# Notebook: an antibody Fv against a carrier domain's mixed greasy and charged helical face

The target is a carrier domain-containing protein from Nonomuraea. Domains of this family typically carry reaction intermediates on a flexible arm attached to a conserved serine.

Target: MRPDAEVERVVSRVLSELLDGMDVDPTVPFFRLGATSLTLVRAHVRLTELLDPRLTVVDLFNHPTIRQLALHITERRAEGPPPAPAGNGDATARRAQARRLARLKAEESTR

The binder is an antibody Fv, with a heavy chain (HC) and a light chain (LC), each numbered sequentially along the chain shown.

Starting binder, VH then VL: VH: DVQLQESGPGLVKPSQSLSLTCTVTGYSTTSLTALNWIRQFPGNELEWMGYILFFGITSYNPSLKSRISITRDTSKNQFFLQLNPVTTEDTATYYCARIDLYKEAIAYWGQGTLVTVSA VL: DIKMTQSPSLMSASPGEKVTMTCSASSSVSYIYWYQQKPRSSPKPWIYLTSKLASGVPARFSGSGSGTSYSLTISSMEAEDAATYYCQQLSGNHFTFGAGTKLEIK

Folding the sequences together gives this model.
Amino acid sequence: MRPDAEVERVVSRVLSELLDGMDVDPTVPFFRLGATSLTLVRAHVRLTELLDPRLTVVDLFNHPTIRQLALHITERRAEGPPPAPAGNGDATARRAQARRLARLKAEESTR
Amino acid sequence: DVQLQESGPGLVKPSQSLSLTCTVTGYSTTSLTALNWIRQFPGNELEWMGYILFFGITSYNPSLKSRISITRDTSKNQFFLQLNPVTTEDTATYYCARIDLYKEAIAYWGQGTLVTVSA
Amino acid sequence: DIKMTQSPSLMSASPGEKVTMTCSASSSVSYIYWYQQKPRSSPKPWIYLTSKLASGVPARFSGSGSGTSYSLTISSMEAEDAATYYCQQLSGNHFTFGAGTKLEIK
Repeated sequence: MRPDAEVERVVSRVLSELLDGMDVDPTVPFFRLGATSLTLVRAHVRLTELLDPRLTVVDLFNHPTIRQLALHITERRAEGPPPAPAGNGDATARRAQARRLARLKAEESTR
Repeated sequence: DVQLQESGPGLVKPSQSLSLTCTVTGYSTTSLTALNWIRQFPGNELEWMGYILFFGITSYNPSLKSRISITRDTSKNQFFLQLNPVTTEDTATYYCARIDLYKEAIAYWGQGTLVTVSA
Repeated sequence: DIKMTQSPSLMSASPGEKVTMTCSASSSVSYIYWYQQKPRSSPKPWIYLTSKLASGVPARFSGSGSGTSYSLTISSMEAEDAATYYCQQLSGNHFTFGAGTKLEIK
């Protein structure tokens, strides 16, 4: 599957800017491009403004190349708006995000 | 409003450990995006020491990497700096500071605490 | 690491004068950040992302530049602008600061 070309172009531009103008290979994992966890947190802020306000910081860790992230954003746009939260949905979502982020913390340590 | 306050001993002997606490009020430590330690030497130069992200990942200035540890206690809204061992060259005002990810600037600074390393 | 060089280290200006100070990076960076610090106070964010004013910063301040060369400009000096200004970069992994430019009122 290939992502929307404009989405991939925007993701590439954001990563290149945060990496001081580096030519970024869309198939290389972010951490091998020289990104840090802070780089990805900064990228998340920009991408939610430019592409998809539903994007989470965890999405960047789960889809750790430009191509994979662009595909995820492309597919999410096709799904439409997120479901409305259930009564305890905020607490449940925070617990799920916390577990995912704990996993990603371990992955950053191993690179 | 988020407020940051540094605390710890103002005088440390060379070869010992420097330990500082940053206490955060007005915000949960799990809601902070990045908590930084920054120091300012007597000549007014600023040096970034390191940060800890809201999920616990740390990054340190390479010049300090063998000596520095940044940790947190989320139940107390506290962050900790440890620098071990210290020399007189570590005499500085130490700040904890929070980055604003939208502006990508170090937006919130504590008052700073002076630490003198002297025999 | 990227070294930040600020110039001049010290300058003076009379009220109403235009003030420009510079910040050079040892290699290309995407953005520069500026902080104002007054005696016995913590640094305050002043200009972010090279050219955007932080909240409460007077419109007489501006920031510009790209690559390795950046500047902070005050279009008309006021007494309250007397302070030390630091530039800072956050490219790649680490924050680095310039040594500061101290601006005094004549």

The site poses a problem of mixed chemistry. Target Leu38, Val41, Val45 and Leu101 offer nonpolar surface, which rewards greasy side chains that fill space. Around them sit charged residues: Glu17, Asp20 and Glu49 are acidic, while Arg42, Arg46 and Lys105 are basic. A binder has to cover the first group without leaving the second unsatisfied.

In the starting model, HC Tyr51, Leu53, Phe55 and Leu101 lay against the nonpolar patch, and HC Glu104 formed salt bridges with target Arg42 and Arg46. LC Leu90 and Phe95 covered Leu38, while LC Ser30 and Ser91 hydrogen-bonded near Glu17 and Asp20. Every pose and every outcome below was computed by a structure prediction model; nothing was measured at the bench.

## CDR-L1 beside Glu17, Asp20 and Arg46

The first variant carried two LC swaps: isoleucine in place of Val29 and phenylalanine in place of Tyr31. Val29 had only grazed target Asp20, and Tyr31 had rested against Arg46. As a result of the paired swaps, affinity toward the target was predicted to be gained, and both were carried forward. Ile29 still made only light contact with Asp20, but Phe31 now lay against Glu17 as well as Arg46. The wider contact of the less polar ring may have helped, though the two swaps were not separated.

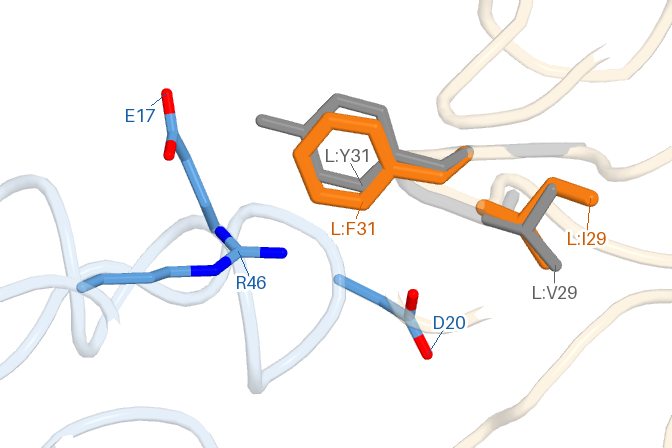
Close-up of LC phenylalanine in place of Tyr31 and isoleucine in place of Val29, near target Glu17, Asp20 and Arg46, with the old side chains gray, the new ones orange and the target blue. Only one of the repeated predictions is pictured each time, with dashes for its possible hydrogen bonds; the discussion ignores those that don't recur across predictions.

## CDR-H2 and CDR-L3 around Ser37 and Leu38

The next variant placed phenylalanine in place of HC Ile57 and serine in place of LC Gly92. Ile57 had sat against target Ser37; Gly92 had skimmed Thr36, Leu38, Thr39 and Arg42. The pair was predicted to weaken binding severely, so the parent sequence stood. The model gave no trustworthy placement for the variant, so its contacts cannot be read. Both new side chains are larger than the old ones, and crowding is a possible cause.

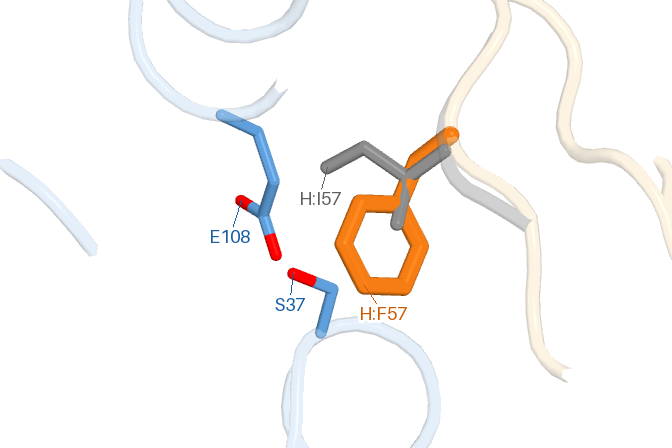
Close-up of HC phenylalanine in place of Ile57, with the variant laid onto the earlier design's pose, near target Ser37 and Glu108.

Two HC swaps followed: proline in place of Leu53 and arginine in place of Gly56. Leu53 had packed against target Ser37 and Leu38, while Gly56 had come just within reach of Lys105. For the binder carrying both swaps, the association with the target was predicted to be strongly disfavored relative to the parent sequence, which was kept. Again no reliable pose emerged. Arginine would bring positive charge towards the like-charged Lys105, a plausible penalty, but the share owed to proline is unknown.

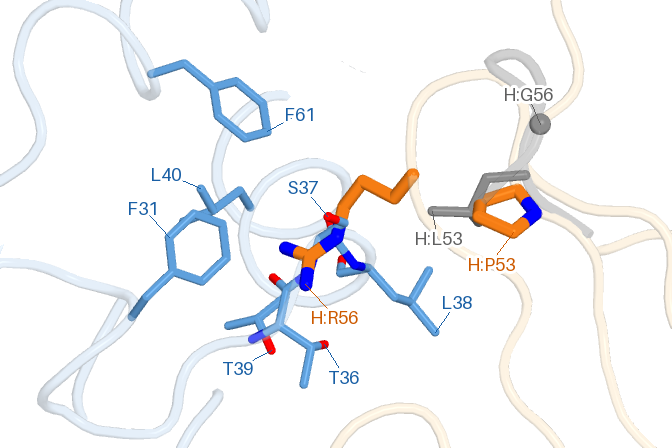
Close-up of HC proline in place of Leu53 and arginine in place of Gly56, with the variant laid onto the earlier design's pose, near target Ser37, Leu38 and neighboring residues.

A single LC swap came next, tyrosine in place of Leu90. The leucine had nestled against target Leu38 and Arg42. Change: tyrosine in place of LC Leu90. Predicted effect on the binder's hold on the target: much looser. The parent sequence was retained. The variant's own contacts could not be placed with confidence, but tyrosine is both bulkier and more polar than leucine, and either property may have been unwelcome beside Leu38.

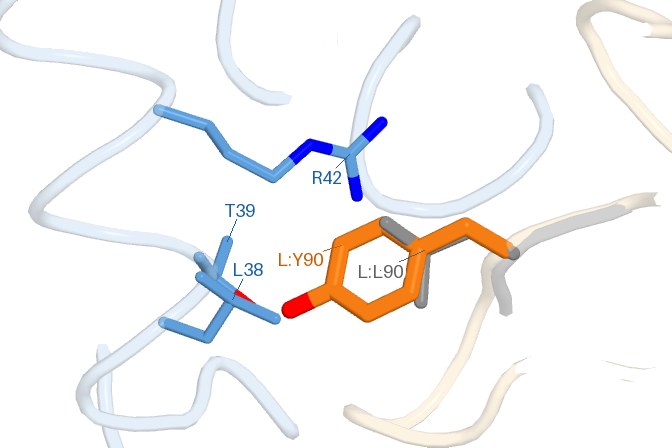
Close-up of LC tyrosine in place of Leu90, with the variant laid onto the earlier design's pose, near target Leu38, Thr39 and Arg42.

The following variant combined valine in place of HC Leu101 with threonine in place of LC Gly92. Leu101 had packed on target Val41, and Gly92 still lay lightly along Thr36, Leu38, Thr39 and Arg42. Per the model, the pair probably impairs recognition of the target, and by a wide margin, so neither swap was kept. No dependable pose was available. Valine is shorter than leucine and may have filled less space by Val41, but the threonine could equally have been responsible.

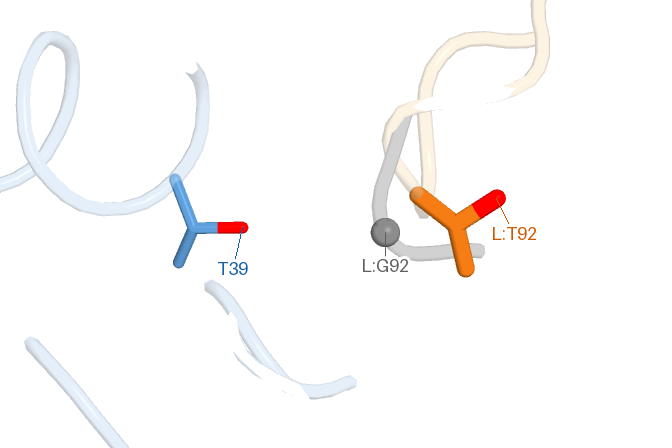
Close-up of LC threonine in place of Gly92, near target Thr39.

## CDR-H1, CDR-L3 and the edges of the site

Here isoleucine stood in place of HC Thr29, a residue with no steady contact to the target. As a result of this swap, affinity was predicted to be gained, and the isoleucine joined the parent sequence. It made no steady target contact either, so the contacts do not explain the gain. An indirect effect within the binder is possible, but nothing here demonstrates one.

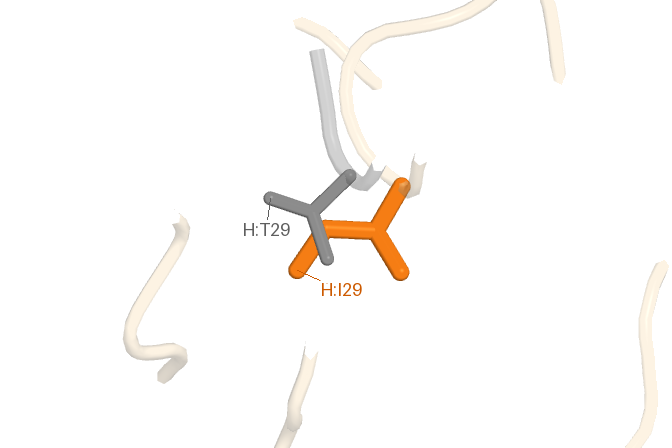
Close-up of HC isoleucine in place of Thr29, with the old binder laid onto the new pose and no target residue close enough to be drawn.

Serine in place of LC Asn93 was examined alone. The asparagine had both hydrogen-bonded to target Thr36 and packed against it. The swap was predicted to improve binding and was carried forward. Ser93 kept the packing on Thr36 but not the hydrogen bond. The smaller side chain may have fitted more easily, although the contacts by themselves would not have suggested a gain.

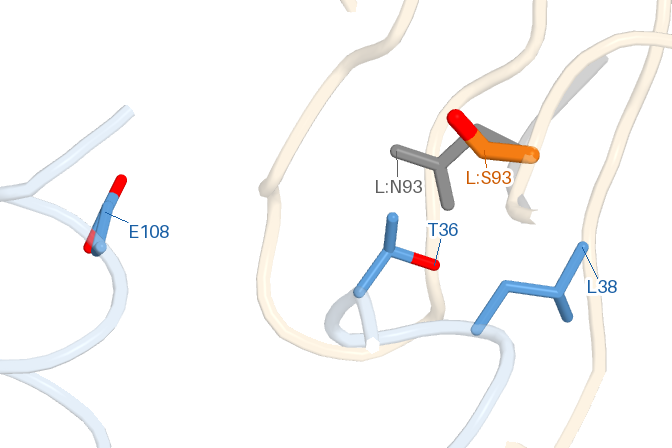
Close-up of LC serine in place of Asn93, near target Thr36, Leu38 and Glu108.

Next came tryptophan in place of HC Leu35, which had no steady contact with the target. For the binder carrying this swap, the association with the target was predicted to be on par with the parent sequence, which was left unchanged. Trp35 did not reach the target either, which is consistent with its small predicted effect despite the large change in size.

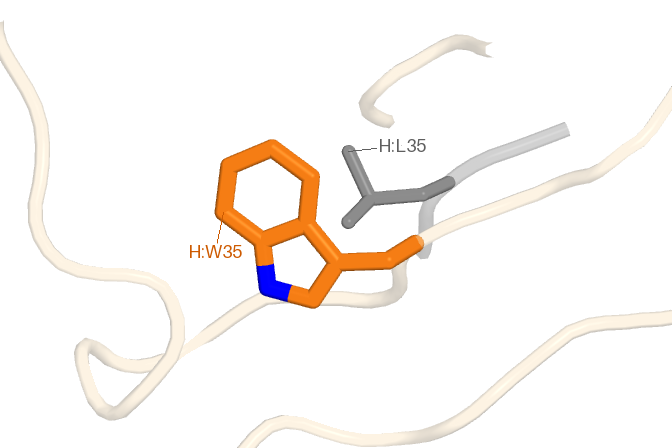
Close-up of HC tryptophan in place of Leu35, with no target residue close enough to be drawn.

Another variant joined asparagine in place of HC Ser59 to threonine in place of LC Ile29. Ser59 had no steady target contact, whereas Ile29 now packed on target Asp20. Change: the two swaps together. Predicted effect on the binder's hold on the target: looser. The parent sequence stayed in place. Asn59 remained out of contact, while Thr29 exchanged the packing on Asp20 for a hydrogen bond to it. That bond apparently did not make up for whatever was lost, perhaps nonpolar bulk at position 29, though asparagine's part was not isolated.

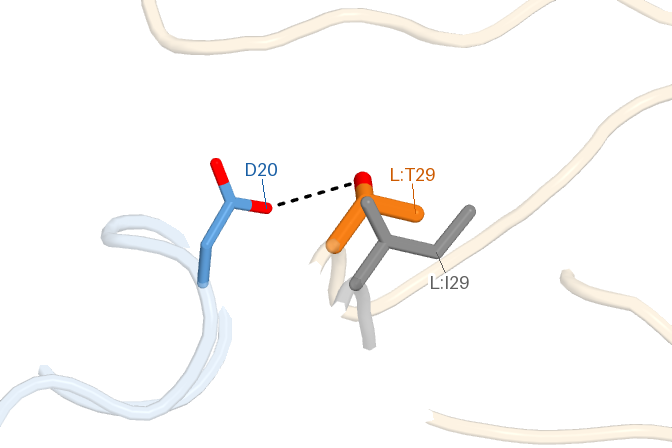
Close-up of LC threonine in place of Ile29, near target Asp20.

## CDR-H3 and CDR-H2 over the helices

Two swaps were then made in CDR-H3: leucine in place of HC Ile99 and isoleucine in place of HC Ala105. Neither original residue had held a steady contact with the target. Per the model, the pair probably enhances recognition of the target, and both entered the parent sequence. Leu99 now brushed target Leu38, Ile105 stayed clear, and HC Ile57 gained packing on Leu101 while HC Glu104 lost its packing on Arg42. The new nonpolar contacts may have contributed, but the pair cannot be divided.

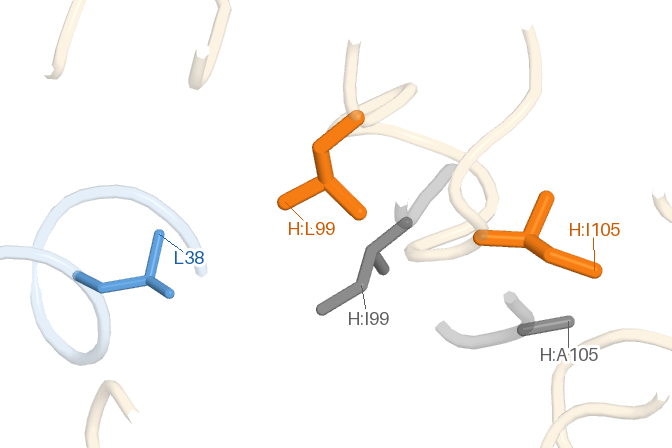
Close-up of HC leucine in place of Ile99 and isoleucine in place of Ala105, near target Leu38.

In CDR-H2, tyrosine in place of HC Phe54 was combined with glycine in place of HC Ser59. Phe54 had packed against target Val41, and Ser59 had made no steady contact. As a result of the two swaps, affinity was predicted to be neither gained nor lost, and the parent sequence was kept. Tyr54 held the same packing on Val41, and Gly59 touched nothing. HC Ile57 lost its packing on Leu101, with no visible cost overall. An aromatic ring at position 54 was evidently preserved, which may be why so little changed.

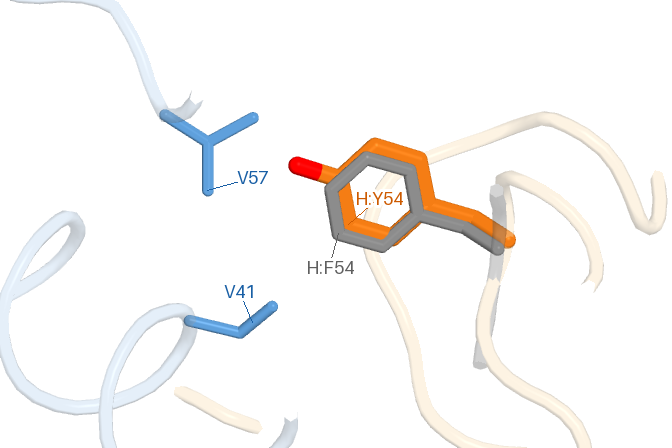
Close-up of HC tyrosine in place of Phe54, with the old binder laid onto the new pose, near target Val41 and Val57.

The next HC pair was alanine in place of Phe55 and tryptophan in place of Ile105. Phe55 had packed on target Val41 and Leu101; Ile105 had no steady contact. The pair was predicted to weaken binding, and the parent sequence remained. Ala55 still met Leu101 but no longer Val41, and Trp105 did not reach the target. HC Phe54 picked up Leu101, and HC Leu99 packed on Leu38. Those gains seem not to have offset the lost aromatic bulk at 55, if that was the cause; the tryptophan also remains a candidate.

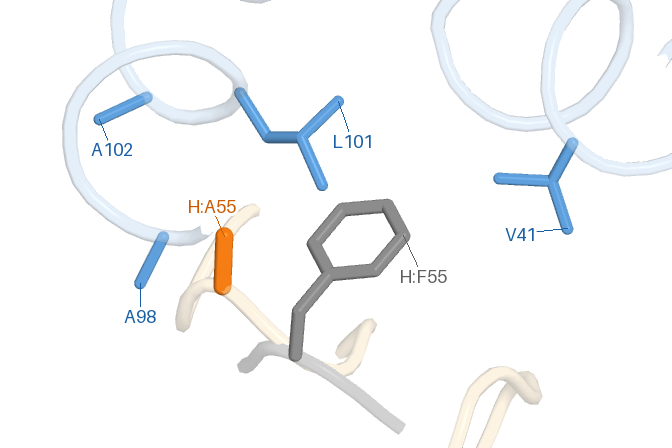
Close-up of HC alanine in place of Phe55, near target Val41, Ala98, Leu101 and Ala102.

## HC and LC loops from Glu17 across to Arg42

One variant carried methionine in place of HC Leu53 and tyrosine in place of LC Ser30. Leu53 had packed on target Ser37 and Leu38. The side chain of Ser30 had hydrogen-bonded to the backbone of Glu17, and its own backbone to Asp20. For the binder carrying both swaps, the association with the target was predicted to be far weaker than with the parent sequence, which was retained. Met53 reached Leu38 and Val41 but left Ser37. Tyr30 packed on Glu17, Asp20 and Gly21 and kept the backbone bond to Asp20, but not the bond to Glu17. Elsewhere, HC Phe54 gained Leu101, HC Phe55 exchanged Val41 for Ala98, and the backbone of HC Gly56 bonded to Lys105. More contact did not mean better predicted binding; the missing Glu17 bond may be one reason.

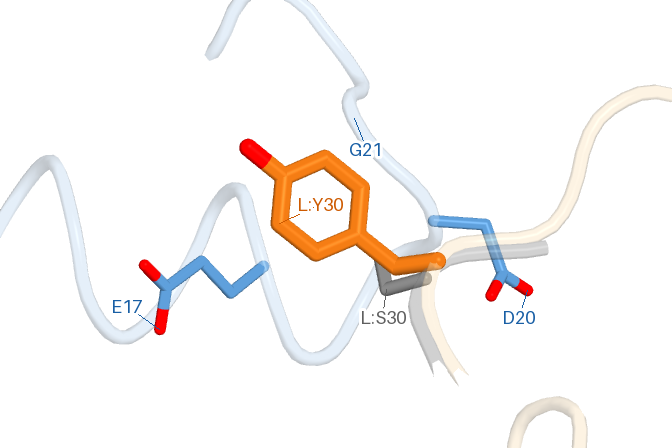
Close-up of LC tyrosine in place of Ser30, near target Glu17, Asp20 and Gly21.

Arginine in place of HC Ser31 was tried singly. Ser31 had no steady contact with the target. Change: arginine in place of HC Ser31. Predicted effect on the binder's hold on the target: neither tighter nor looser. The parent sequence was not altered. Arg31 found no steady partner, so its added charge probably had little to act on. HC Ile57 again lost its packing on Leu101 without an evident penalty.

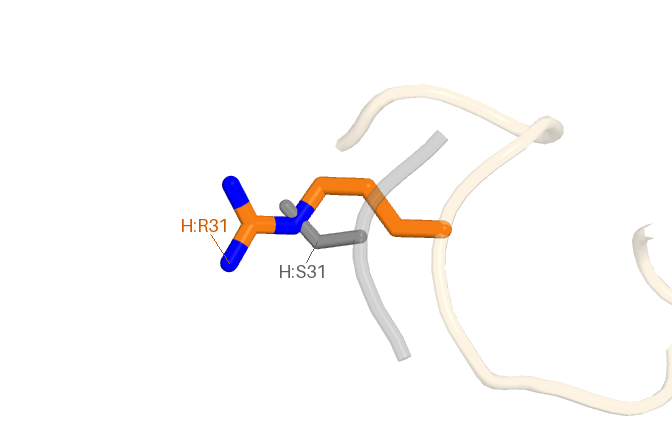
Close-up of HC arginine in place of Ser31, with no target residue close enough to be drawn.

Two neighboring LC residues changed together: valine in place of Ile29 and glycine in place of Ser30. Ile29 had packed on target Asp20, and Ser30 had held its two hydrogen bonds, to the Glu17 backbone and to Asp20. Per the model, this pair probably impairs recognition of the target, and heavily, so the parent sequence was kept. Val29 and Gly30 only skirted Asp20, and both hydrogen bonds were gone. LC Phe31 lost Glu17, and LC Phe95 lost Leu38. Glycine has no side chain to replace serine's bond, a likely part of the loss, though valine may have added to it.

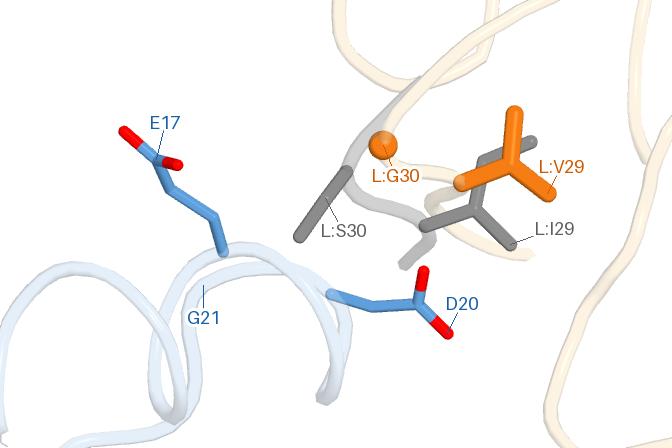
Close-up of LC glycine in place of Ser30 and valine in place of Ile29, near target Glu17, Asp20 and Gly21.

Position 90 of the LC was revisited with aspartate in place of Leu90, which had packed on target Leu38 and Arg42. As a result of this swap, affinity toward the target was predicted to be lost, by a large margin, and the parent sequence stood. Asp90 formed a salt bridge with Arg42, but HC Glu104 lost its own salt bridge there and merely packed against that arginine. LC Ser91 lost its hydrogen bond to Asp20, and HC Ile57 its packing on Leu101, while the backbone of LC Gly92 gained a bond to Thr36. A charged side chain is a poor match for Leu38, which probably outweighed the new salt bridge.

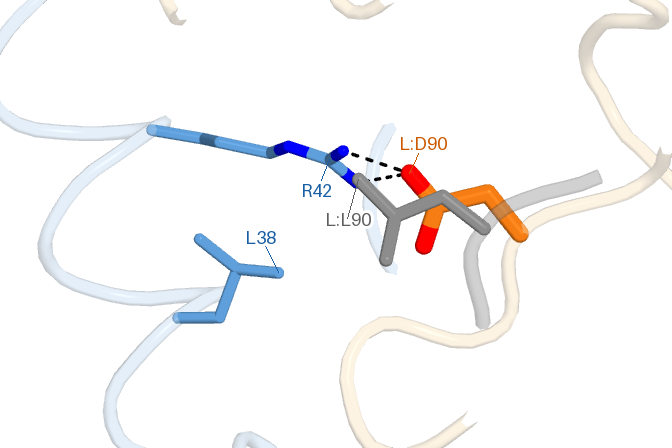
Close-up of LC aspartate in place of Leu90, near target Leu38 and Arg42.

## The finished binder

The overall best was the parent sequence as it then stood, with Ile29, Leu99 and Ile105 in the HC and Ile29, Phe31 and Ser93 in the LC. It was predicted to bind far better than the starting sequence, and its interface was modelled with moderate confidence.

Final binder, VH then VL: VH: DVQLQESGPGLVKPSQSLSLTCTVTGYSITSLTALNWIRQFPGNELEWMGYILFFGITSYNPSLKSRISITRDTSKNQFFLQLNPVTTEDTATYYCARLDLYKEIIAYWGQGTLVTVSA VL: DIKMTQSPSLMSASPGEKVTMTCSASSSISFIYWYQQKPRSSPKPWIYLTSKLASGVPARFSGSGSGTSYSLTISSMEAEDAATYYCQQLSGSHFTFGAGTKLEIK

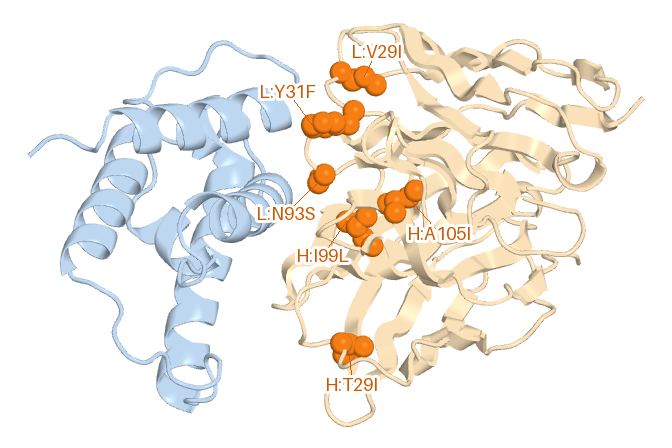
The whole final complex, with the target pale blue, the binder pale orange and the side chains that differ from the start shown as orange spheres.

## What this target wants from a binder

The predictions favor a nonpolar core over target Leu38, Val41 and Leu101. The clearest evidence is at LC position 90, where tyrosine and aspartate, each tested alone, were both far worse than leucine. HC Leu53, Leu101 and Phe55 appear to want their nonpolar bulk too, but every swap there came with another. At HC position 54, an aromatic ring with or without a hydroxyl seems acceptable.

Around that core, polar groups need matching partners. HC Glu104 suits Arg42 and Arg46, though it was never changed. LC Ser30 appears valuable for its bonds to Glu17 and Asp20: both variants that altered it fell far behind, each with a second swap present. Beside it, the predictions favor isoleucine at 29 and phenylalanine at 31, again from paired evidence. LC position 93 preferred serine to asparagine in a direct comparison.

It seems wise to avoid a charge facing Leu38, and to be wary of adding side chains at LC Gly92, where both attempts failed badly in company with other swaps. Contact counts deserve caution as well. HC Ile57 lost its packing on Leu101 in two variants that matched the parent sequence, while HC Thr29 gave way to isoleucine with a predicted gain and no target contact at all.